The target is amicyanin from Rhizobium grahamii.

Target sequence: MLMRHRWSIMVFVLALSAAPAQAQTITVTIEKMMFTPAEVTAGPGDTVEWVNKDIFAHTATVDGSFEVIIPPGKSASIEFKGSRSVDYYCRFHPNMKGRIATPGGDG

Starting binder sequence: ETIEKIVKEYVKKLPKYVDGLQVFINLDDNGTITVDAVYEKDGEWKLYSVTFPAGEEELKKLREAVEKLKKKVQ

This is the structural model for those sequences.
């Protein structure tokens, strides 16, 4: 420490404590063949977790990007890259859709 | 005939000793049938998929094959 002191602190403090992207976990529940909420917001570095309460397996699929298998009665997650909002669907039930939006609305 | 044969071969390739096997069949907008088997083996959830083009006769046979498959694996 040493710092010298008491005067230079404030700057680091808030910046570091405000790292809002440190593993915020956004939860989407799967029940009755639906993603709830149908749309969530996540930034770069956030974790999106699907909690599957159905007896059927599901996926969160974005063609050409990612595919997460969410086993029946279990959970699965990914780290969201945050480059742009994405629409995803369950490959086993293609009409089952959801969306992960970025805080800036794609730009 | 072709769809029924494909489904029979697909079922034969599924691992015999797996947990939680579920099979899903879908037709997409491009007229392609996808058959997905999802299951747990060695502590890991896996997906095995096969795809093939569909015609009207193939779709009818597929529906029949799906019902037989559901009874067998459920």
């Amino acid at each position: 420490m040493l710092m010298r002191h008491r005067w230079s602190i404030m700057v680091f403090v808030l910046a570091l404590s405000a790292a809002p992207a440190q593993a915020q976990t956004i939860t989407v529940t799967i029940e009755k063949m639906m993603f709830t909420p149908a749309e969530v917001t996540a930034g770069p570095g956030d974790t999106v977790e699907w909690v599957n309460k159905d007896i059927f397996a599901h996926t969160a699929t974005v063609d050409g990007s990612f595919e997460v298998i969410i086993p029946p009665g279990k959970s699965a997650s990914i780290e969201f890259k945050g480059s742009r909002s994405v629409d995803y669907y369950c490959r086993f039930h293609p009409n089952m859709k959801g969306r992960i939006a970025t805080p800036g609305g794609d730009g | 005939e072709t769809i029924e044969k494909i489904v029979k071969e697909y079922v034969k390739k599924l691992p015999k000793y797996v947990d939680g096997l579920q099979v899903f069949i879908n037709l997409d907008d491009n007229g392609t049938i996808t058959v997905d088997a999802v299951y747990e083996k060695d502590g890991e959830w896996k997906l095995y998929s096969v795809t093939f083009p569909a015609g009207e006769e193939e779709l009818k046979k597929l529906r029949e094959a799906v019902e037989k498959l559901k009874k067998k694996v459920q």

All structures here are computer models, and the effects on binding are predicted from them, not measured.

The first trial puts F24I/L47F into the starting design, which is the template (the best design so far). Binder F24, on strand 1, rests against target F92 and H93, and binder L47, on strand 3, against target R91 and F92. For this variant, the predicted affinity declines sharply. It cannot be placed reliably on the target, so its contacts are unknown. Losing the ring at 24 or crowding position 47 could each spoil the fit around target F92.

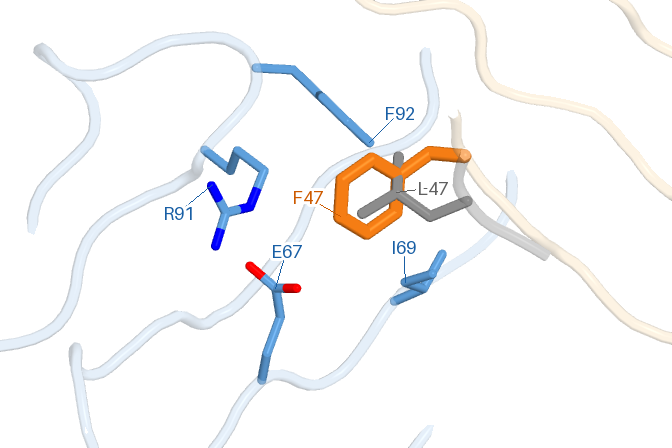
Binder L47F near target E67, I69, R91 and F92, with the old side chain in gray, the new one in orange and target residues in blue. These views use one predicted model apiece and draw its polar contacts as dashes; the discussion ignores those that don't recur across predictions.

Next comes K5S/T51D. Neither binder K5, on helix 1, nor T51, on strand 3, keeps up contact with the target. Set side by side, variant and template are predicted to bind about the same, and the template is kept. The new serine and aspartate also stay clear of the target, which probably explains why the shift in charge matters so little.

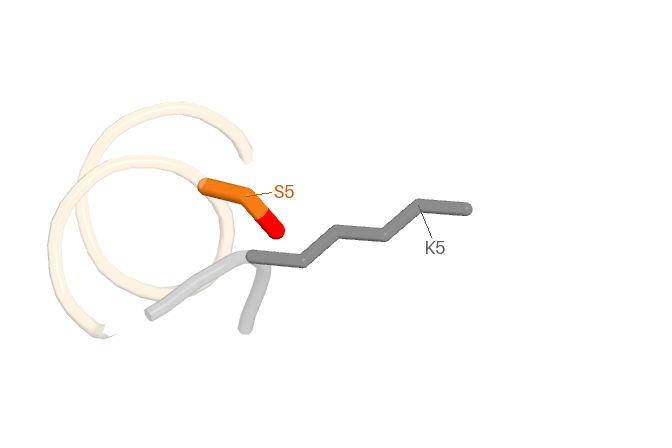
Binder K5S, with no target residue close enough to draw.

F24S/D36S/L47M changes binder residues that all touch target F92, including D36 on strand 2, which also forms a salt bridge with target R91. When these mutations enter the template, predicted binding is greatly weakened. No dependable bound arrangement emerges. Serine supplies neither a broad nonpolar face nor a negative charge, so either serine could be costly, though the methionine may contribute too.

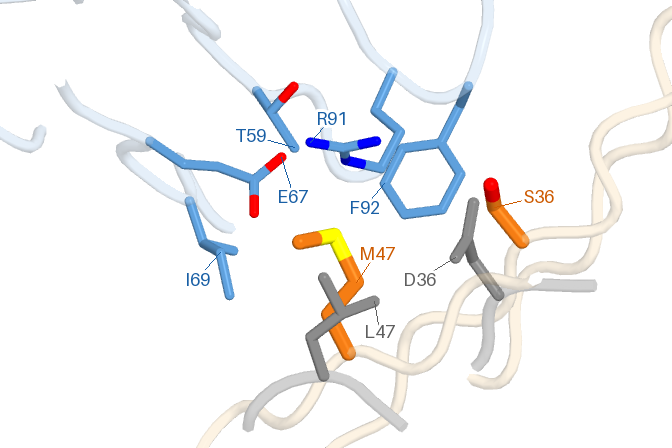
Binder L47M and D36S near target T59, E67, I69, R91 and F92.

F24A/L47V shortens the binder side chains that lie against target F92 and H93 (position 24) and target R91 and F92 (position 47). With this pair, modelled binding goes far down, and the binder's position becomes uncertain. Both replacements are still nonpolar, which suggests that this patch needs reach and shape as well as hydrophobicity.

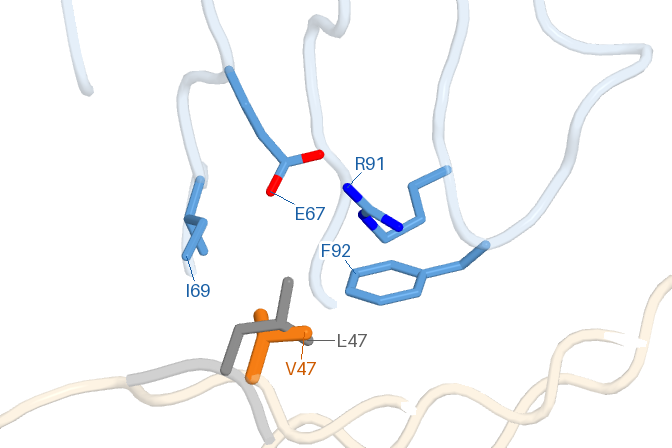
Binder L47V near target E67, I69, R91 and F92.

In V11A/V38A/E57N, only binder V38, on strand 2, is at the interface, where it meets target A57 and F92. Binder V11 and E57 sit on helices 1 and 2. The binder bearing these mutations is predicted to underperform the template. Its A38 still touches target F92 but no longer reaches target A57, which binder Q22 and W45 now lean on, while binder L47 picks up target T59. Binder Q22 loses its hydrogen bond to the target I55 backbone, and binder N26 loses both its bond to the target F92 backbone and its contact with P94. The smaller side chain may let the sheet slip, although V11A could also disturb the fold.

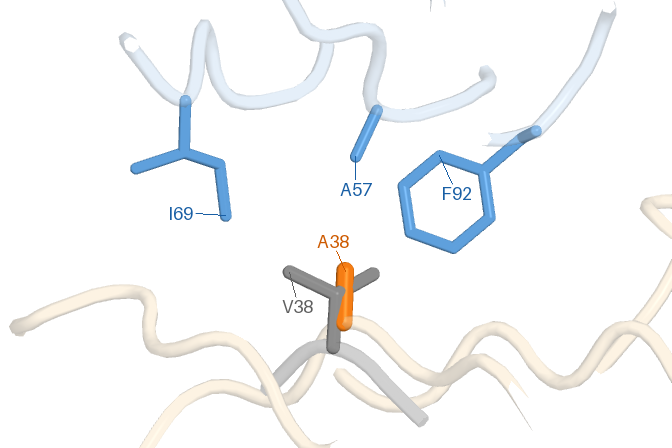
Binder V38A near target A57, I69 and F92.

F24M/D36E replaces the binder's ring on target F92 and H93 with a flexible chain and lengthens the acid paired with target R91. The computed affinity of this variant declines steeply, and the model offers no trustworthy complex. Keeping the negative charge is evidently not enough: methionine may be a poor substitute for a flat ring, or glutamate may be too long here.

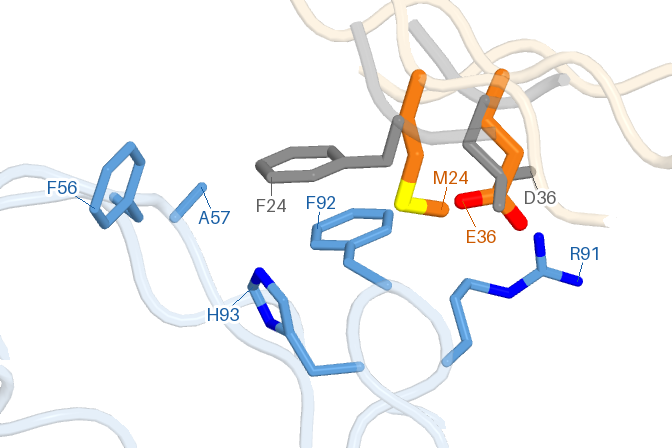
Binder F24M/D36E laid onto the template's pose, near target F56, A57, R91, F92 and H93.

F24H/K46A exchanges the same binder ring for a smaller, more polar one and trims a strand 3 lysine that only grazes target I69. Compared with the template, the variant is expected to bind more weakly. Binder H24 holds on to target F92 but loses H93, and binder A46 still brushes target I69. The decline is milder than in the earlier trials at position 24, consistent with an aromatic ring preserving part of phenylalanine's fit.

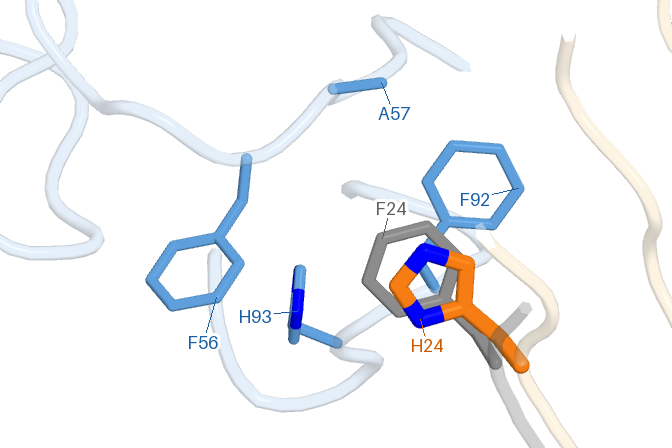
Binder F24H near target F56, A57, F92 and H93.

The next trial is Q22F/V38M/W45M. Binder Q22 hydrogen-bonds to the backbone of target I55 and A57 and lies against F56, binder V38 touches target A57 and F92, and binder W45 covers target P71 and P72. When the set is introduced, predicted binding is severely weakened, with no clear placement on the target. Phenylalanine cannot make glutamine's side-chain hydrogen bonds, and methionine lacks the aromatic face that suits proline rings. Either loss, or the longer chain at 38, could be responsible.

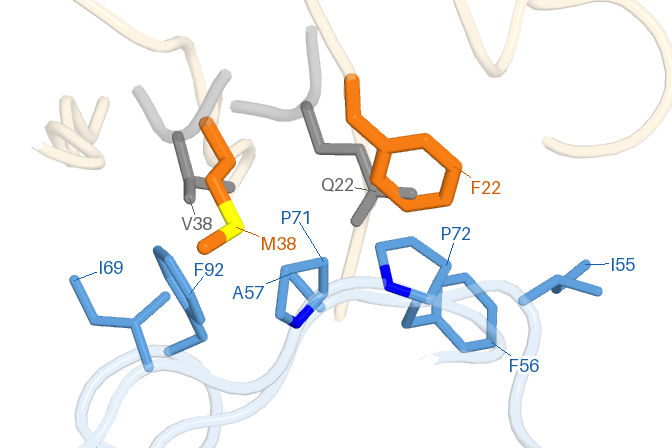
Binder Q22F and V38M near target I55, F56, A57, I69, P71, P72 and F92.

Q22H/L47N alters the binder glutamine bonded to the backbone of target I55 and A57, and the leucine beside target R91 and F92. Here computed binding goes down a long way, and the complex is too uncertain to yield contacts. Histidine may not match glutamine's bonding geometry, while asparagine puts a polar amide where a nonpolar side chain met the target's ring.

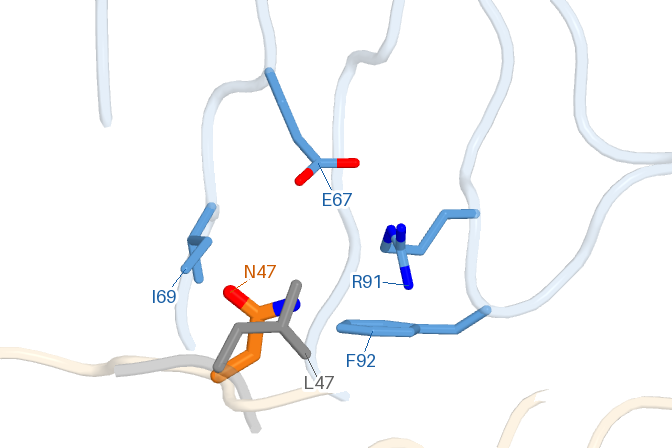
Binder L47N laid onto the template's pose, near target E67, I69, R91 and F92.

F24L/D36N removes the binder's aromatic ring from target F92 and H93 and neutralizes the partner of target R91. The binder carrying this pair falls far short of the template in predicted binding and finds no convincing position. Both swaps look conservative, but leucine lacks a flat face and asparagine cannot form a salt bridge. The trial does not separate these possible costs.

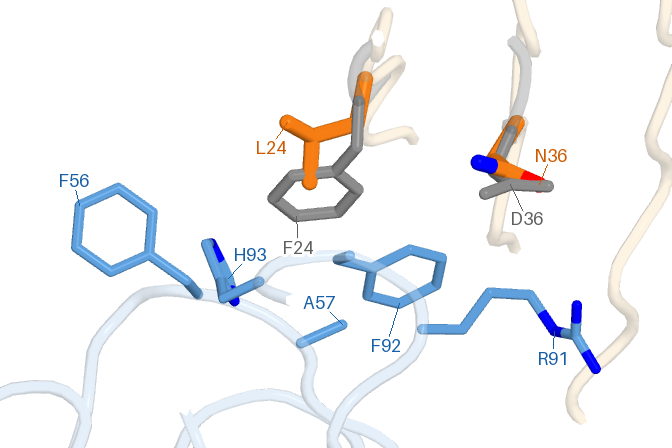
Binder F24L/D36N near target F56, A57, R91, F92 and H93.

F24M/N26D/D36S again changes the binder's contacts with target R91, F92 and H93, and adds binder N26, which bonds to the target F92 backbone and touches P94. For this variant, the expected affinity declines heavily, and no reliable interface is modelled. Besides the losses at 24 and 36, a charged aspartate cannot donate a hydrogen bond, which would matter if the asparagine donates to a backbone carbonyl.

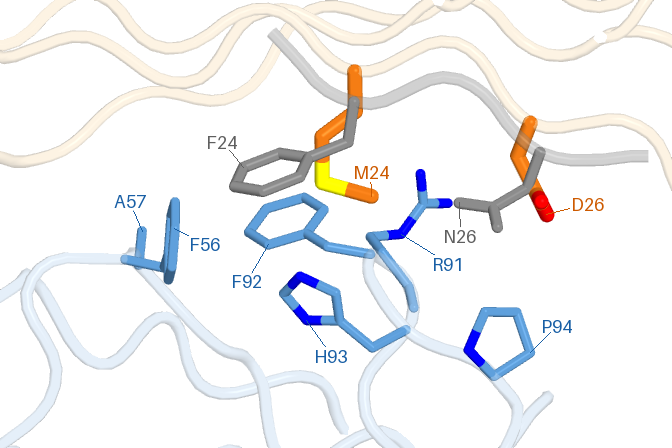
Binder F24M and N26D laid onto the template's pose, near target F56, A57, R91, F92, H93 and P94.

K5S/K46R/L59P is made on a template that is still the starting design. Binder K46 skims target I69, while binder K5 and L59, on helices 1 and 2, have no lasting target contact. Against the template, the variant is predicted to bind tighter, and it becomes the new template. Binder R46 likewise only skims target I69, and S5 and P59 stay off the interface, so the contacts do not explain the gain. Proline is often tolerated near the start of a helix and might adjust the fold, but no single mutation can be credited.

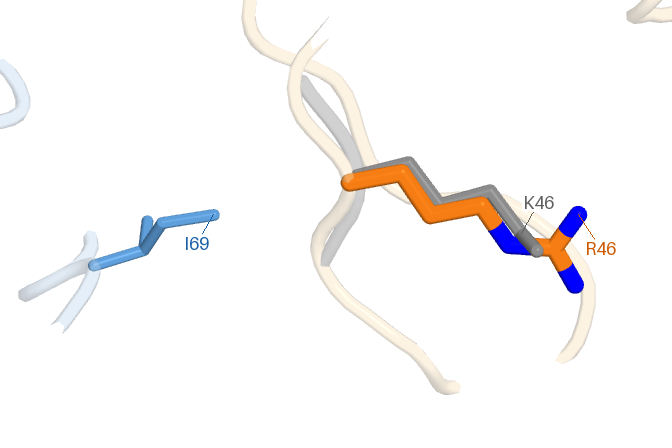
Binder K46R near target I69.

V38I/L47E enlarges the binder valine on target A57 and F92 and puts an acid in place of the leucine on target R91 and F92. Once these are introduced, modelled binding is drastically weakened, leaving no credible complex to inspect. Glutamate could in principle pair with target R91, but burying a charge beside F92 is probably costly. Isoleucine may also overfill the valine's space.

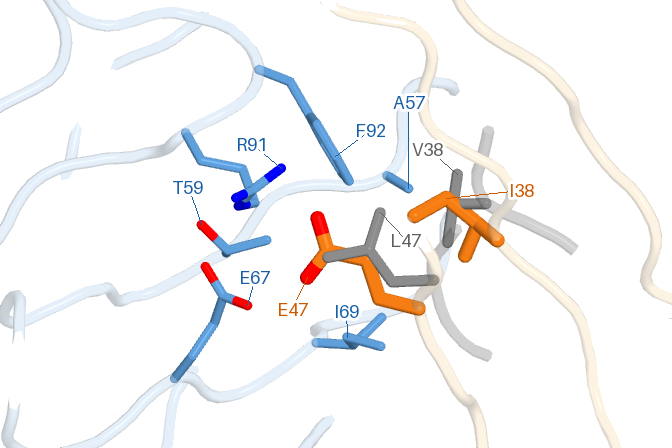
Binder V38I/L47E laid onto the template's pose, near target A57, T59, E67, I69, R91 and F92.

F24I/N26A replaces neighbors on binder strand 1: the ring against target F92 and H93, and the amide that bonds to the target F92 backbone and touches P94. Predicted binding goes down sharply, and where the binder sits is unresolved. Losing the ring and the hydrogen bond together plausibly leaves the strand little grip on this target loop.

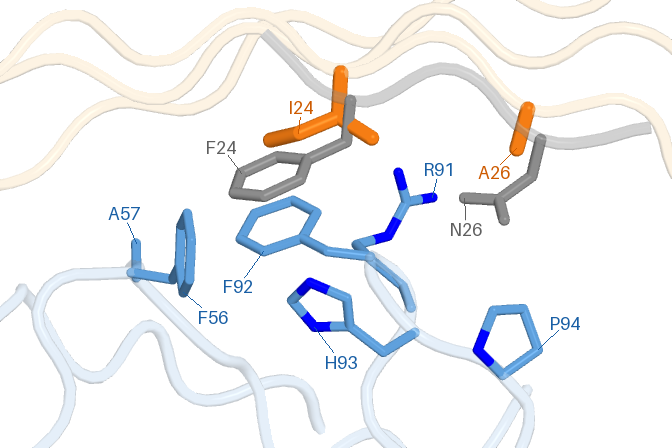
Binder F24I/N26A laid onto the template's pose, near target F56, A57, R91, F92, H93 and P94.

F24L/R46L puts leucine in place of both the binder phenylalanine on target F92 and H93 and the arginine that just reaches target I69. The binder bearing them is computed to underperform the template by a wide margin, with no well-defined placement. Because position 46 is so marginal to the interface, the missing ring is the likelier cause, though it is not tested alone.

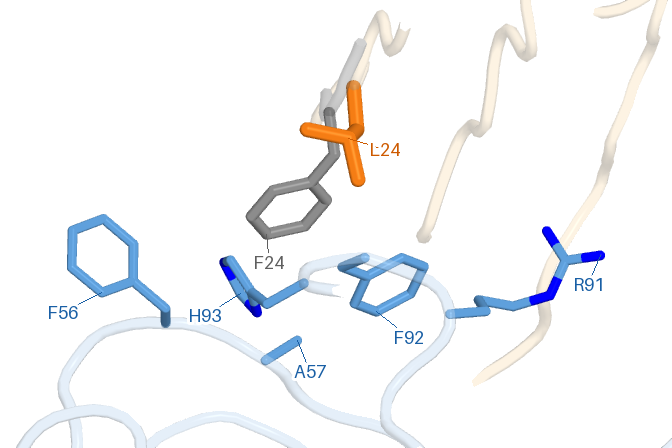
Binder F24L laid onto the template's pose, near target F56, A57, R91, F92 and H93.

E57N/E58A removes two acids early in binder helix 2, neither in regular contact with the target. For this variant, the predicted affinity improves, and both mutations join the template. The new residues do not engage the target either, so any explanation is indirect, such as less repulsion within an acidic stretch of the binder. E57N also appeared in the unfavorable V11A/V38A/E57N, a reminder that a combined result says little about each member.

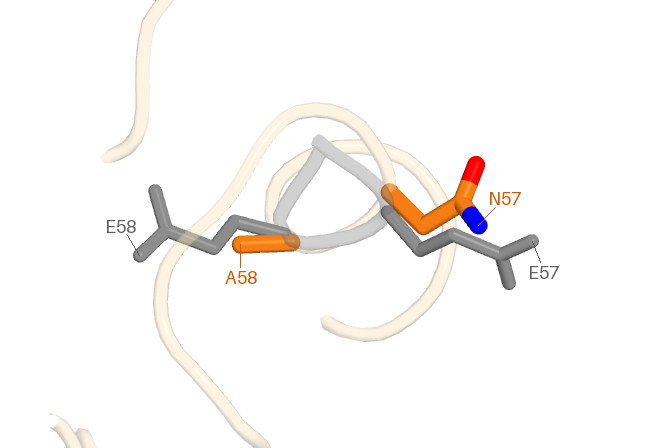
Binder E57N/E58A, with no target residue near enough to show.

G20A/L21V changes the binder loop just before Q22, where neither residue has a persistent target contact. Relative to the template, the variant is expected to bind more weakly, and it is set aside. The new residues remain off the interface, and the contacts offer no explanation. Glycine allows backbone angles that alanine disfavors, and valine is more restrictive than leucine, so the loop may lead into strand 1 less comfortably.

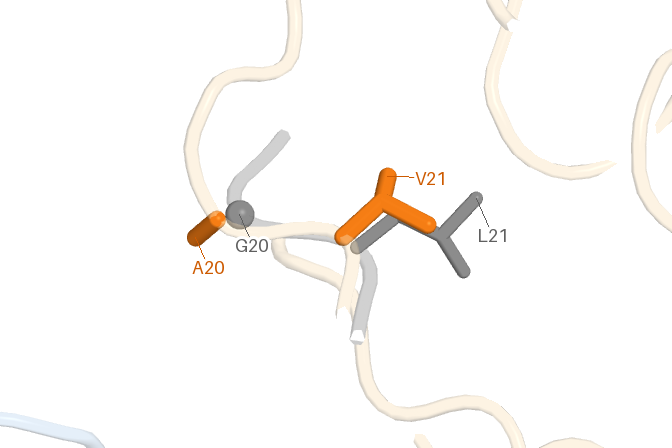
Binder G20A/L21V, with no target residue close enough to draw.

K61R/K70L replaces two lysines on binder helix 2 that make no sustained contact with the target. When the pair is introduced, predicted binding is improved, and the variant takes over as the template. Neither new residue settles against the target, and binder D36 loses its salt bridge to target R91 while still lying against it. The contacts do not account for the gain, though arginine and leucine both suit helices and might steady the fold.

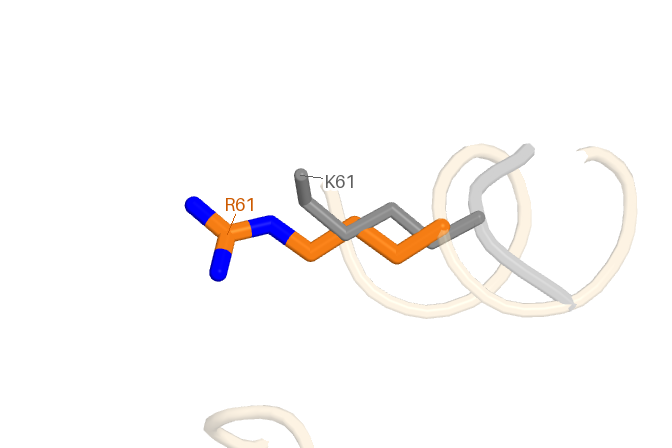
Binder K61R, with no target residue near enough to show.

K12A/G55N/L62A changes binder helix 1, the loop before helix 2, and helix 2 itself, all at positions off the interface. The binder bearing these mutations is predicted to underperform the template, which is kept. The new residues gain no target contact, but the salt bridge between binder D36 and target R91 returns, so that bridge does not track the outcome. A smaller residue at 62 or the loss of a loop glycine may unsettle the fold.

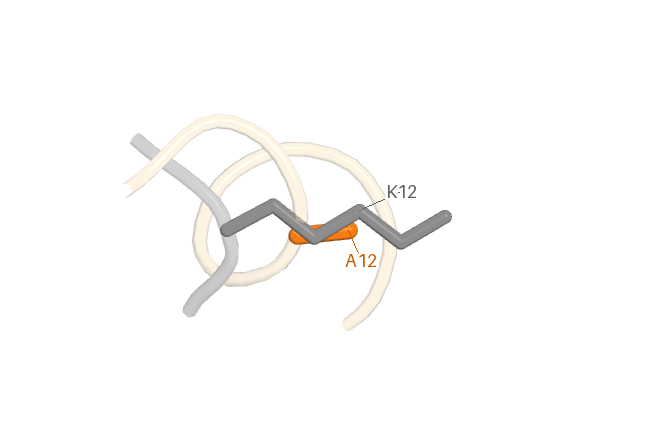
Binder K12A, with no target residue close enough to draw.

The best design overall carries K5S/K46R/E57N/E58A/L59P/K61R/K70L. It is predicted to bind far better than the starting design, and its interface is modelled with confidence.

Final binder sequence: ETIESIVKEYVKKLPKYVDGLQVFINLDDNGTITVDAVYEKDGEWRLYSVTFPAGENAPKRLREAVEKLLKKVQ

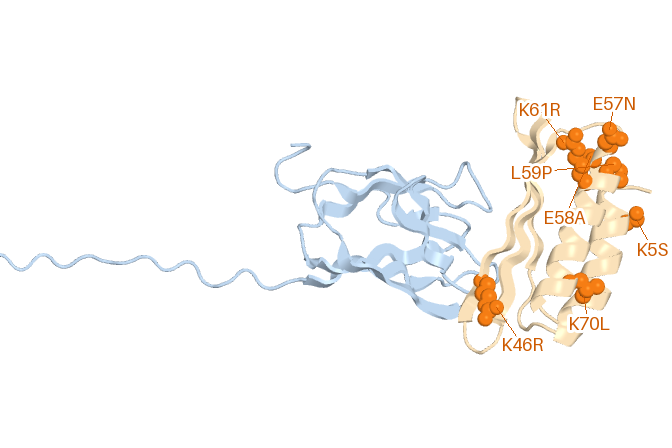
The whole final complex, with the target in pale blue, the binder in pale orange and side chains that differ from the start as orange spheres.

Against this target, the predictions favor a binder sheet that surrounds target F92 with closely fitting, mostly nonpolar side chains. Phenylalanine at binder position 24, which touches target F56, F92 and H93 in the final model, has the most support: every variant with a nonaromatic residue there fares far worse, and the histidine variant also declines. Valine at 38 suits target A57 and F92, and leucine at 47 suits target R91 and F92. Around this center, the favored binder keeps amides at Q22 and N26 to bond with the backbone of the target's loops, and the broad ring of W45 over target P71 and P72. Binder D36 stays against target R91 and F92, although its salt bridge appears dispensable. These preferences are inferred, since no position is mutated alone.

The predictions disfavor variants that shrink or enlarge the nonpolar center, put polar or charged groups into it, or give up the backbone hydrogen bonds. Both variants that replace a loop glycine also decline. The predicted gains come from leaving the main contact residues intact and varying positions with little or no target contact, chiefly on helix 2.